The target is the ascorbate-specific PTS transporter, subunits IICB, from bacteria.

Target sequence, possibly a single domain of the protein: MVNVLCVCAVGVGSSLMLKMNAEKVLQSKGFEVHAENTNVTGAGGMSCDILVTTPDVYGNIRNCTAKHVILMENMVSKRELDEKISAIVGEL

Starting antibody Fv, with the heavy chain (HC) and light chain (LC) each numbered sequentially: VH: EVQLVESGGGLVQPGGSLRLSCAASGYTFSRFPINWVRQAPGKGLEWVGWILADPPGTTYAADFKRRFTFSLDTSKSTAYLQMNSLRAEDTAVYYCAKPADSDGDSVLGLAVWGQGTLVTVSS VL: DIQMTQSPSSLSASVGDRVTITCSASQDISKFLNWYQQKPGKAPKVLIYFASNLESGVPSRFSGSGSGTDFTLTISSLQPEDFATYYCQQSFSSPRTFGQGTKVEIK

Every structure and outcome here reflects a prediction model's view of the interface, and none is a laboratory measurement.

The variant bearing HC T59R and L108K is predicted to engage the target far less tightly than the starting design, our first baseline. T59, in CDR-H2, packs against target E73 and hydrogen-bonds to it, while L108, in CDR-H3, rests on target A9. The variant has no reliable pose. Arginine might seem a natural partner for E73, but it could be too long for the space, or lysine could be a poor match for the nonpolar A9.

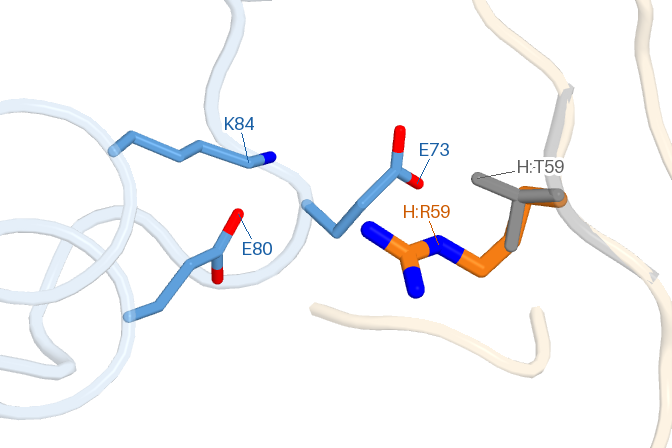
HC T59R overlaid on the baseline pose, with the old side chain in gray, the new one in orange, and target E73, E80 and K84 in blue. Dashes in these pictures mark polar contacts in a single prediction; the text goes by what most predictions agree on, which may be fewer bonds.

Under HC G57A, G104S and D105P with LC F92L, the modelled interface becomes stronger. In CDR-H3, D105 had no steady contact, whereas proline packs on target A9 and V10. In CDR-L3, leucine keeps the phenylalanine's contact with target V76 and adds M75. Neither A57, in CDR-H2, nor S104, in CDR-H3, holds a contact. The added nonpolar packing plausibly outweighs the losses, which include the hydrogen bond from HC R31 to target Y58 and the salt bridge from HC D103 to target R62. All four swaps enter the baseline.

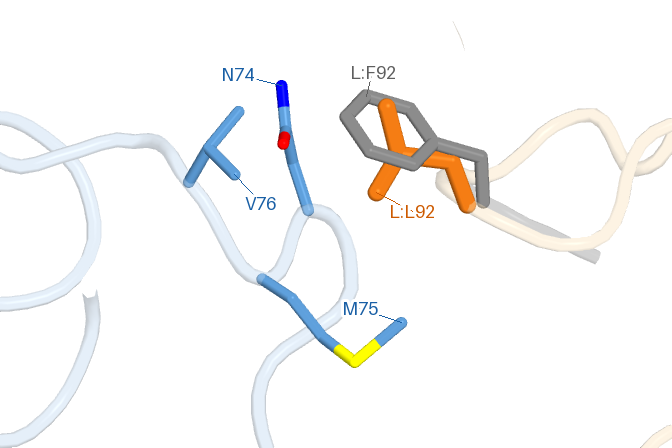
LC F92L beside target N74, M75 and V76.

Relative to this baseline, HC R31Y with LC R96L greatly weakens the predicted association. R31, in CDR-H1, packs on target Y58 and hydrogen-bonds to the backbone of I61, though it sits near the like charge of R62. R96, in CDR-L3, forms a salt bridge with target D56. No convincing pose emerges, so any relief of repulsion apparently fails to make up for what the two arginines supplied. We keep both.

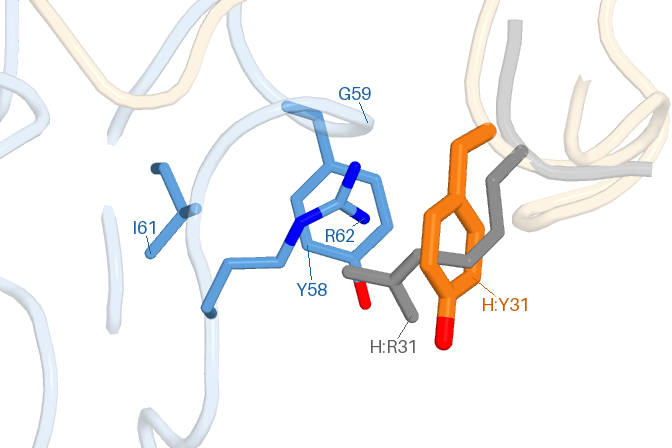
HC R31Y overlaid on the baseline pose, near target Y58, G59, I61 and R62.

Next come HC P33E, T59S, V107F and L108F, probably a much worse binder by prediction, and one the model cannot place with confidence. P33, in CDR-H1, lies against target P55 and D56, so glutamate would bring acid next to acid. Serine lacks the methyl group that may help T59 pack on target E73. The phenylalanines could crowd the spots where V107 and L108 of CDR-H3 meet target V57 and A9. Any of these might be responsible, and none is kept.

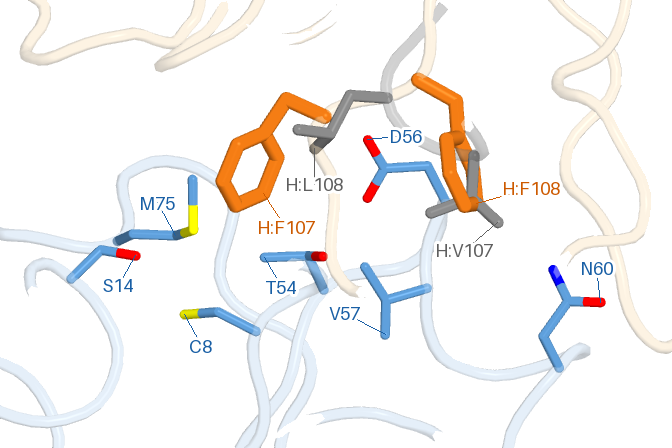
HC V107F and L108F overlaid on the baseline pose, among target residues including S14, D56, V57 and N60.

The binder bearing HC S104G and LC K31S is expected to engage the target about as tightly as the baseline does. Neither original residue has a steady contact. The restored glycine only grazes target A9, and S31, in CDR-L1, stays clear of the target. Packing of HC R31 on target Y58 and of HC P105 on target A9 drops away at no evident cost. This suggests that serine 104 contributed little to the earlier gain. The baseline stands.

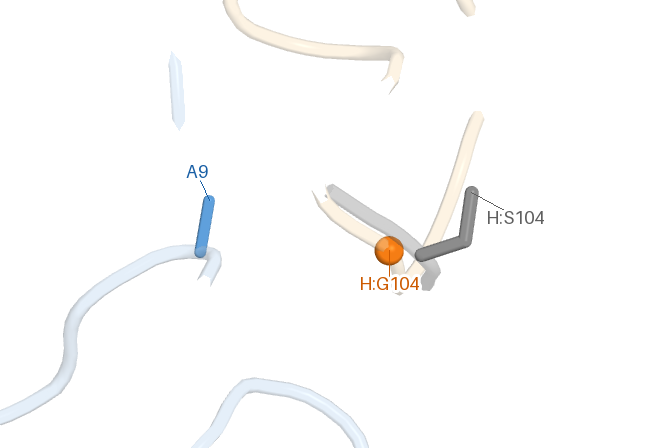
HC S104G next to target A9.

Under LC S93F and R96N, both in CDR-L3, the predicted interface becomes far weaker, with no dependable pose. S93 packs on target N74, where a phenyl ring may not fit, and the shorter, neutral asparagine cannot replace the salt bridge from R96 to target D56. Two variants lacking R96 have now fared badly, which points toward that ion pair, although each carries a second swap. The baseline is unchanged.

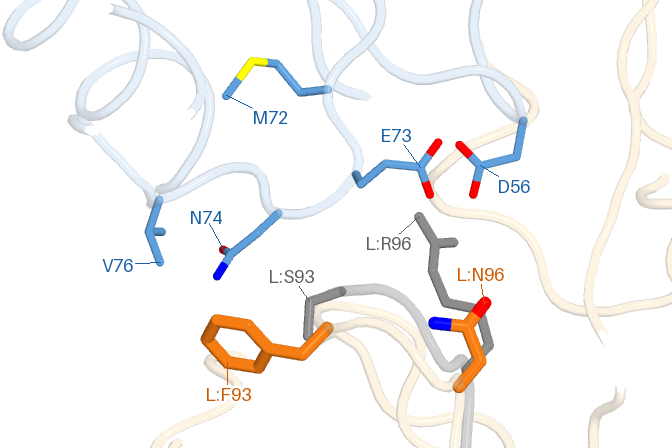
LC S93F and R96N overlaid on the baseline pose, near target D56, E73, N74 and V76.

Compared with the baseline, HC L108E with LC S91R sharply weakens the computed association. Glutamate puts a charge where leucine covered target A9, and arginine adds bulk and charge in CDR-L3, where serine just brushed target M75. Burying either charge could be costly, but without a trustworthy pose that remains an inference. Both swaps are dropped.

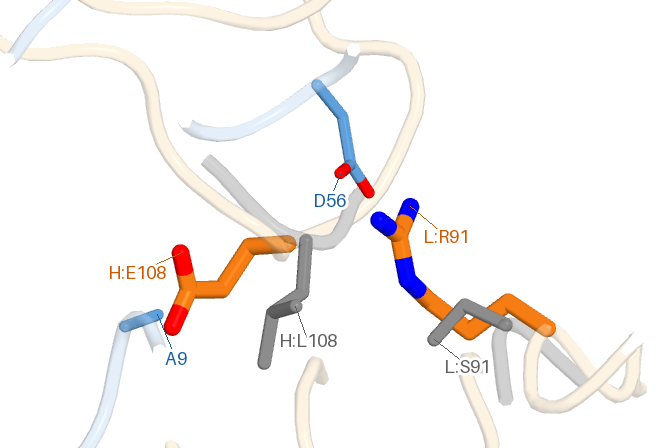
HC L108E and LC S91R overlaid on the baseline pose, with target A9 and D56.

HC P99L together with LC F32G reads, in the model, as a probably worse binder. Leucine in CDR-H3 still packs on target D56, as proline did. In CDR-L1, however, the ring that covered target S14 and M75 is gone, and glycine only skims V10. HC W50 also loses its hydrogen bond and packing with target E73. A few contacts appear, including a restored salt bridge from HC D103 to target R62, but they seem not to compensate, so we stay with the baseline.

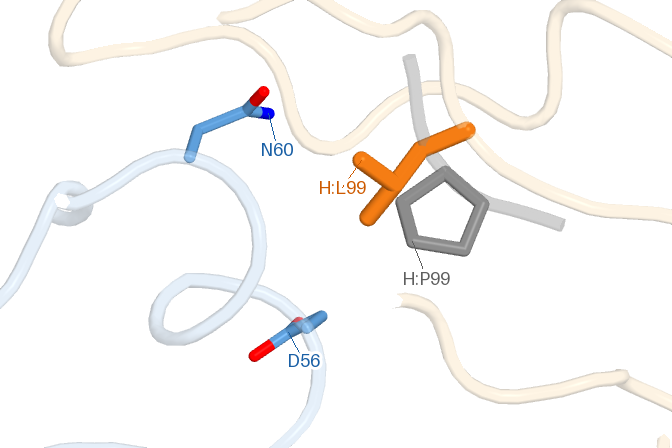
HC P99L beside target D56 and N60.

The variant bearing HC P105W and V107Y is predicted to hold the target far less tightly than the baseline does. These compact CDR-H3 residues pack on target A9 and V10, and on target V57, respectively. With two large aromatics in their place, the model finds no confident arrangement. The loop probably lies too close to the target to accommodate both, and neither is retained.

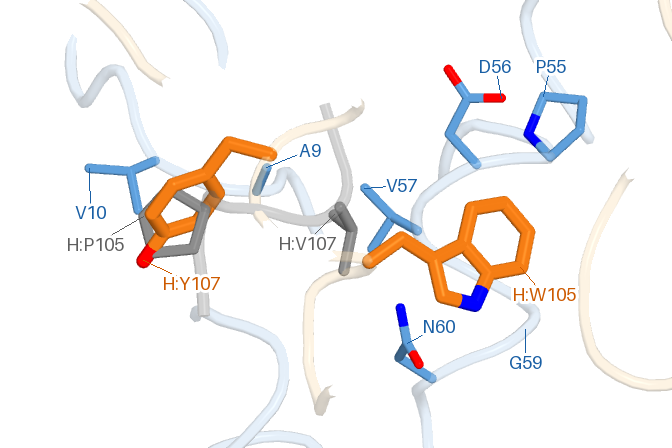
HC P105W and V107Y, with target residues including A9, V10, D56 and V57.

Under HC S102Q and D103I, neighbors in CDR-H3, the modelled interface becomes much weaker. Glutamine preserves the backbone hydrogen bond from position 102 to target N60. Isoleucine loses both the aspartate's packing on target V40 and its hydrogen bond to T41, and HC P105 slips off target A9. Losing the polar anchor at 103 is the more visible explanation, though the glutamine may contribute. The baseline stays.

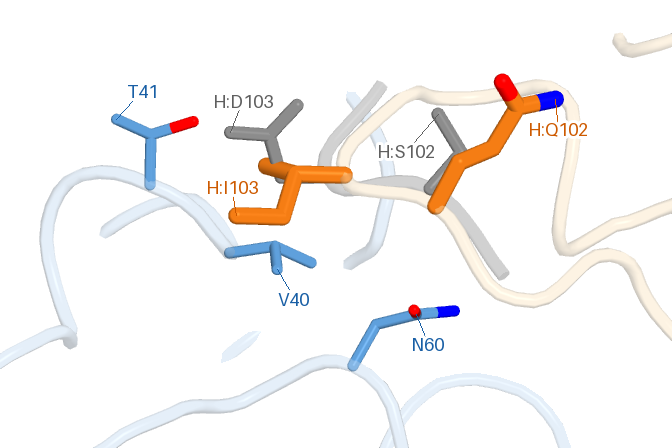
HC S102Q and D103I near target V40, T41 and N60.

Against the baseline, HC D101S and V107H with LC S91I and S94R greatly weaken the predicted association, leaving no credible pose. In CDR-H3, D101 supplied a salt bridge to target R62 and V107 packed on V57. In CDR-L3, S91 only brushed target M75, but S94 grips target E73 through packing and two hydrogen bonds, one between backbones. Arginine may be too large for that close fit despite its complementary charge. The four effects cannot be separated, and all four swaps are set aside.

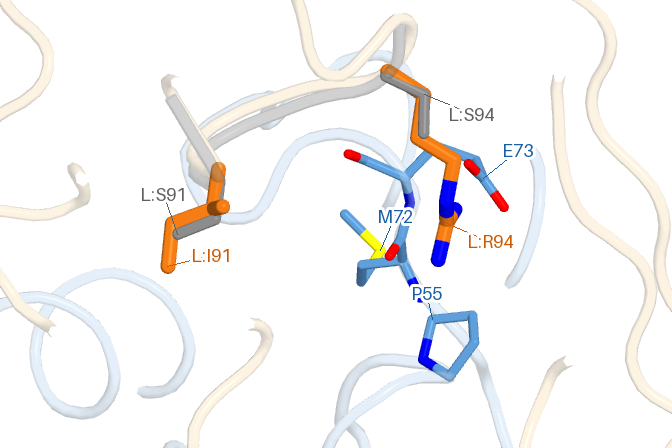
LC S91I and S94R overlaid on the baseline pose, near target P55, M72 and E73.

For HC V107P with LC S91G, the prediction is a probably worse binder. Proline loses the valine's packing on target V57, while glycine grazes target M75 much as serine did. HC S106 gains a hydrogen bond to target N60, but HC D103 leaves target V40 and HC P105 leaves target A9, as though CDR-H3 has shifted. Valine's fit may help seat the loop, and we keep the baseline.

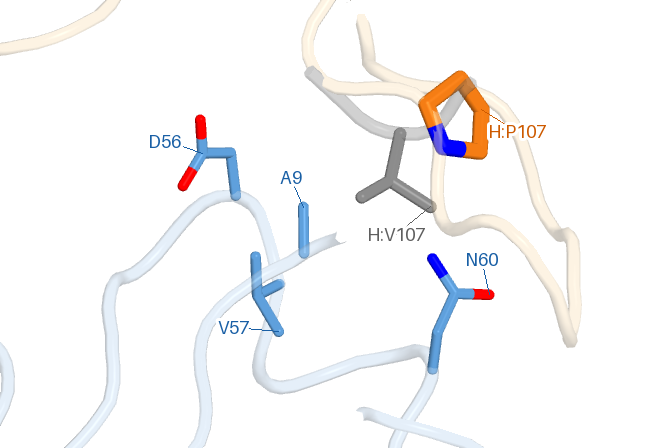
HC V107P with target A9, D56, V57 and N60.

The binder bearing HC F32H and D54E is predicted to engage the target more tightly than the baseline does. In CDR-H1, histidine keeps the phenylalanine's packing on target G59 but not on N60, and HC R31 now packs on G59 too. In CDR-H2, glutamate makes only glancing contact with target Y58, as aspartate did. The backbone hydrogen bond from HC A100 to target N60 and the salt bridge from HC D101 to target R62 both disappear. A smaller, more polar ring may suit this spot, but the contacts do not really explain the gain. Both swaps join the baseline.

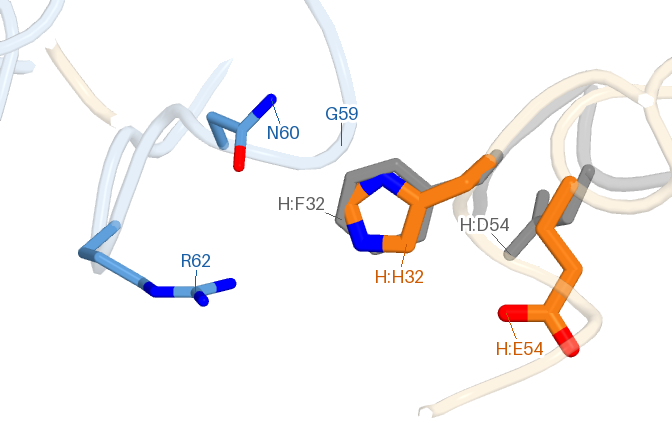
HC F32H and D54E, with target G59, N60 and R62.

Under HC S30N and A111L, the computed interface becomes stronger. Neither position 30, in CDR-H1, nor 111, in CDR-H3, touches the target steadily before or after. An indirect effect on loop shape is possible, but the contacts offer no explanation. This pair is carried forward as well.

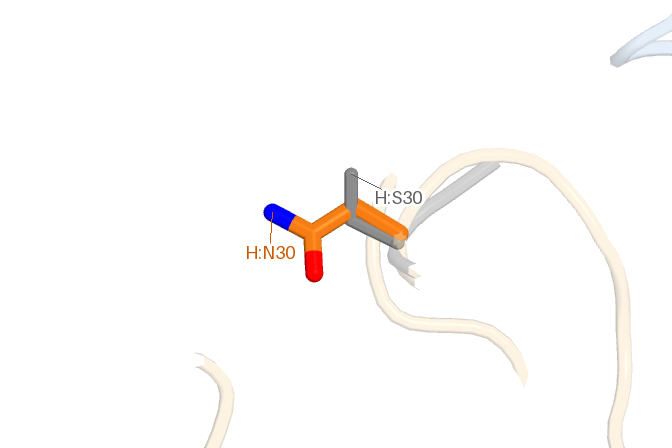
HC S30N, with no target residue close enough to be drawn.

Relative to the updated baseline, HC L52R, P55V and S102T with LC S94Y severely weaken the modelled association, and no reliable pose is found. In CDR-H2, L52 packs on target P55, and the binder's own P55 packs on target Y58 and L71. Arginine brings charge to this nonpolar patch, and valine removes proline's backbone constraint. Threonine adds branching where S102 bonds to target N60, and tyrosine could crowd the close fit of S94 against target E73. No one swap can be singled out, and none is adopted.

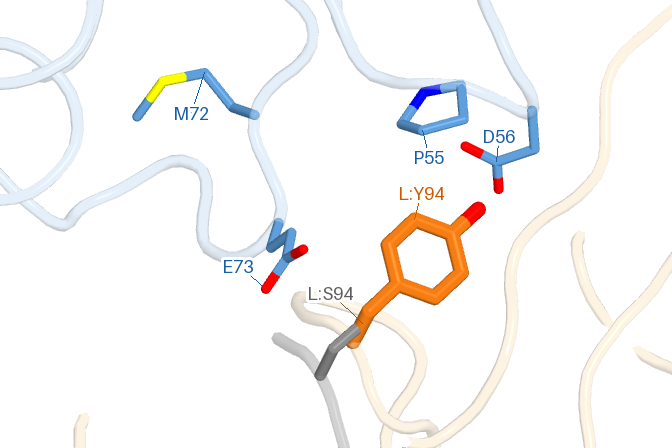
LC S94Y near target P55, D56, M72 and E73.

HC A100V with S102N, both in CDR-H3, comes out as a probably worse binder in the prediction. Valine touches target N60 only lightly, as alanine did, and asparagine keeps the backbone hydrogen bond to it. The contacts do not account for the decline, although every variant that enlarges S102 has lost ground, hinting that space is limited. The baseline holds.

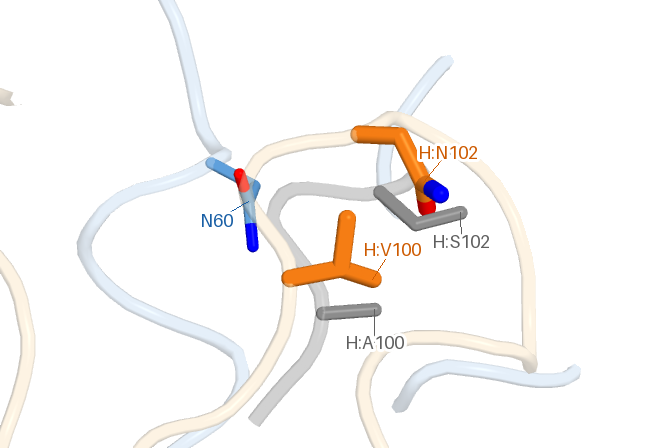
HC A100V and S102N beside target N60.

The best design overall carries HC S30N, F32H, D54E, G57A, G104S, D105P and A111L with LC F92L. It is predicted to bind far better than the starting design, with moderate confidence in the modelled interface.

Final sequence: VH: EVQLVESGGGLVQPGGSLRLSCAASGYTFNRHPINWVRQAPGKGLEWVGWILAEPPATTYAADFKRRFTFSLDTSKSTAYLQMNSLRAEDTAVYYCAKPADSDSPSVLGLLVWGQGTLVTVSS VL: DIQMTQSPSSLSASVGDRVTITCSASQDISKFLNWYQQKPGKAPKVLIYFASNLESGVPSRFSGSGSGTDFTLTISSLQPEDFATYYCQQSLSSPRTFGQGTKVEIK

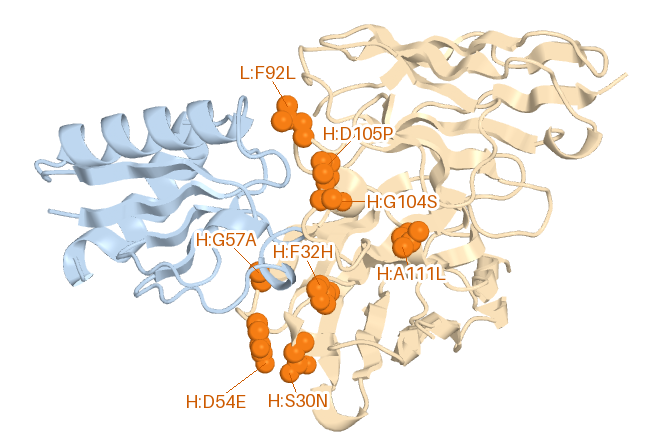
The final complex, with the target in pale blue, the binder in pale orange, and side chains that differ from the start as orange spheres.

For this target, the predictions favor a close-fitting surface with a few well-placed polar anchors, with the caveat that every swap was tested alongside others. Target D56 is best met by a positive charge at LC 96, with HC P33, W50, P99 and V107 packing around it. Target E73 is served by neutral hydrogen-bonding groups: HC W50, HC T59 and LC S94. The stretch from target Y58 to I61 takes HC R31, a histidine at HC 32 and the backbone of a small residue at HC 102, while target T41 pairs with the aspartate at HC 103. Salt bridges to target R62 appear dispensable.

The nonpolar patches favor modest hydrophobic side chains: HC P105 and L108 on target V10 and A9, HC L52 and P55 on target P55, Y58 and L71, and LC L92 on target M75 and V76. An aromatic ring at LC 32 is worth keeping over target S14 and M75. The predictions argue against removing LC R96, putting charge at HC 108, crowding HC 105, 107 and 108 with aromatics, or replacing the small residues around target E73 with long ones, even when their charge looks complementary.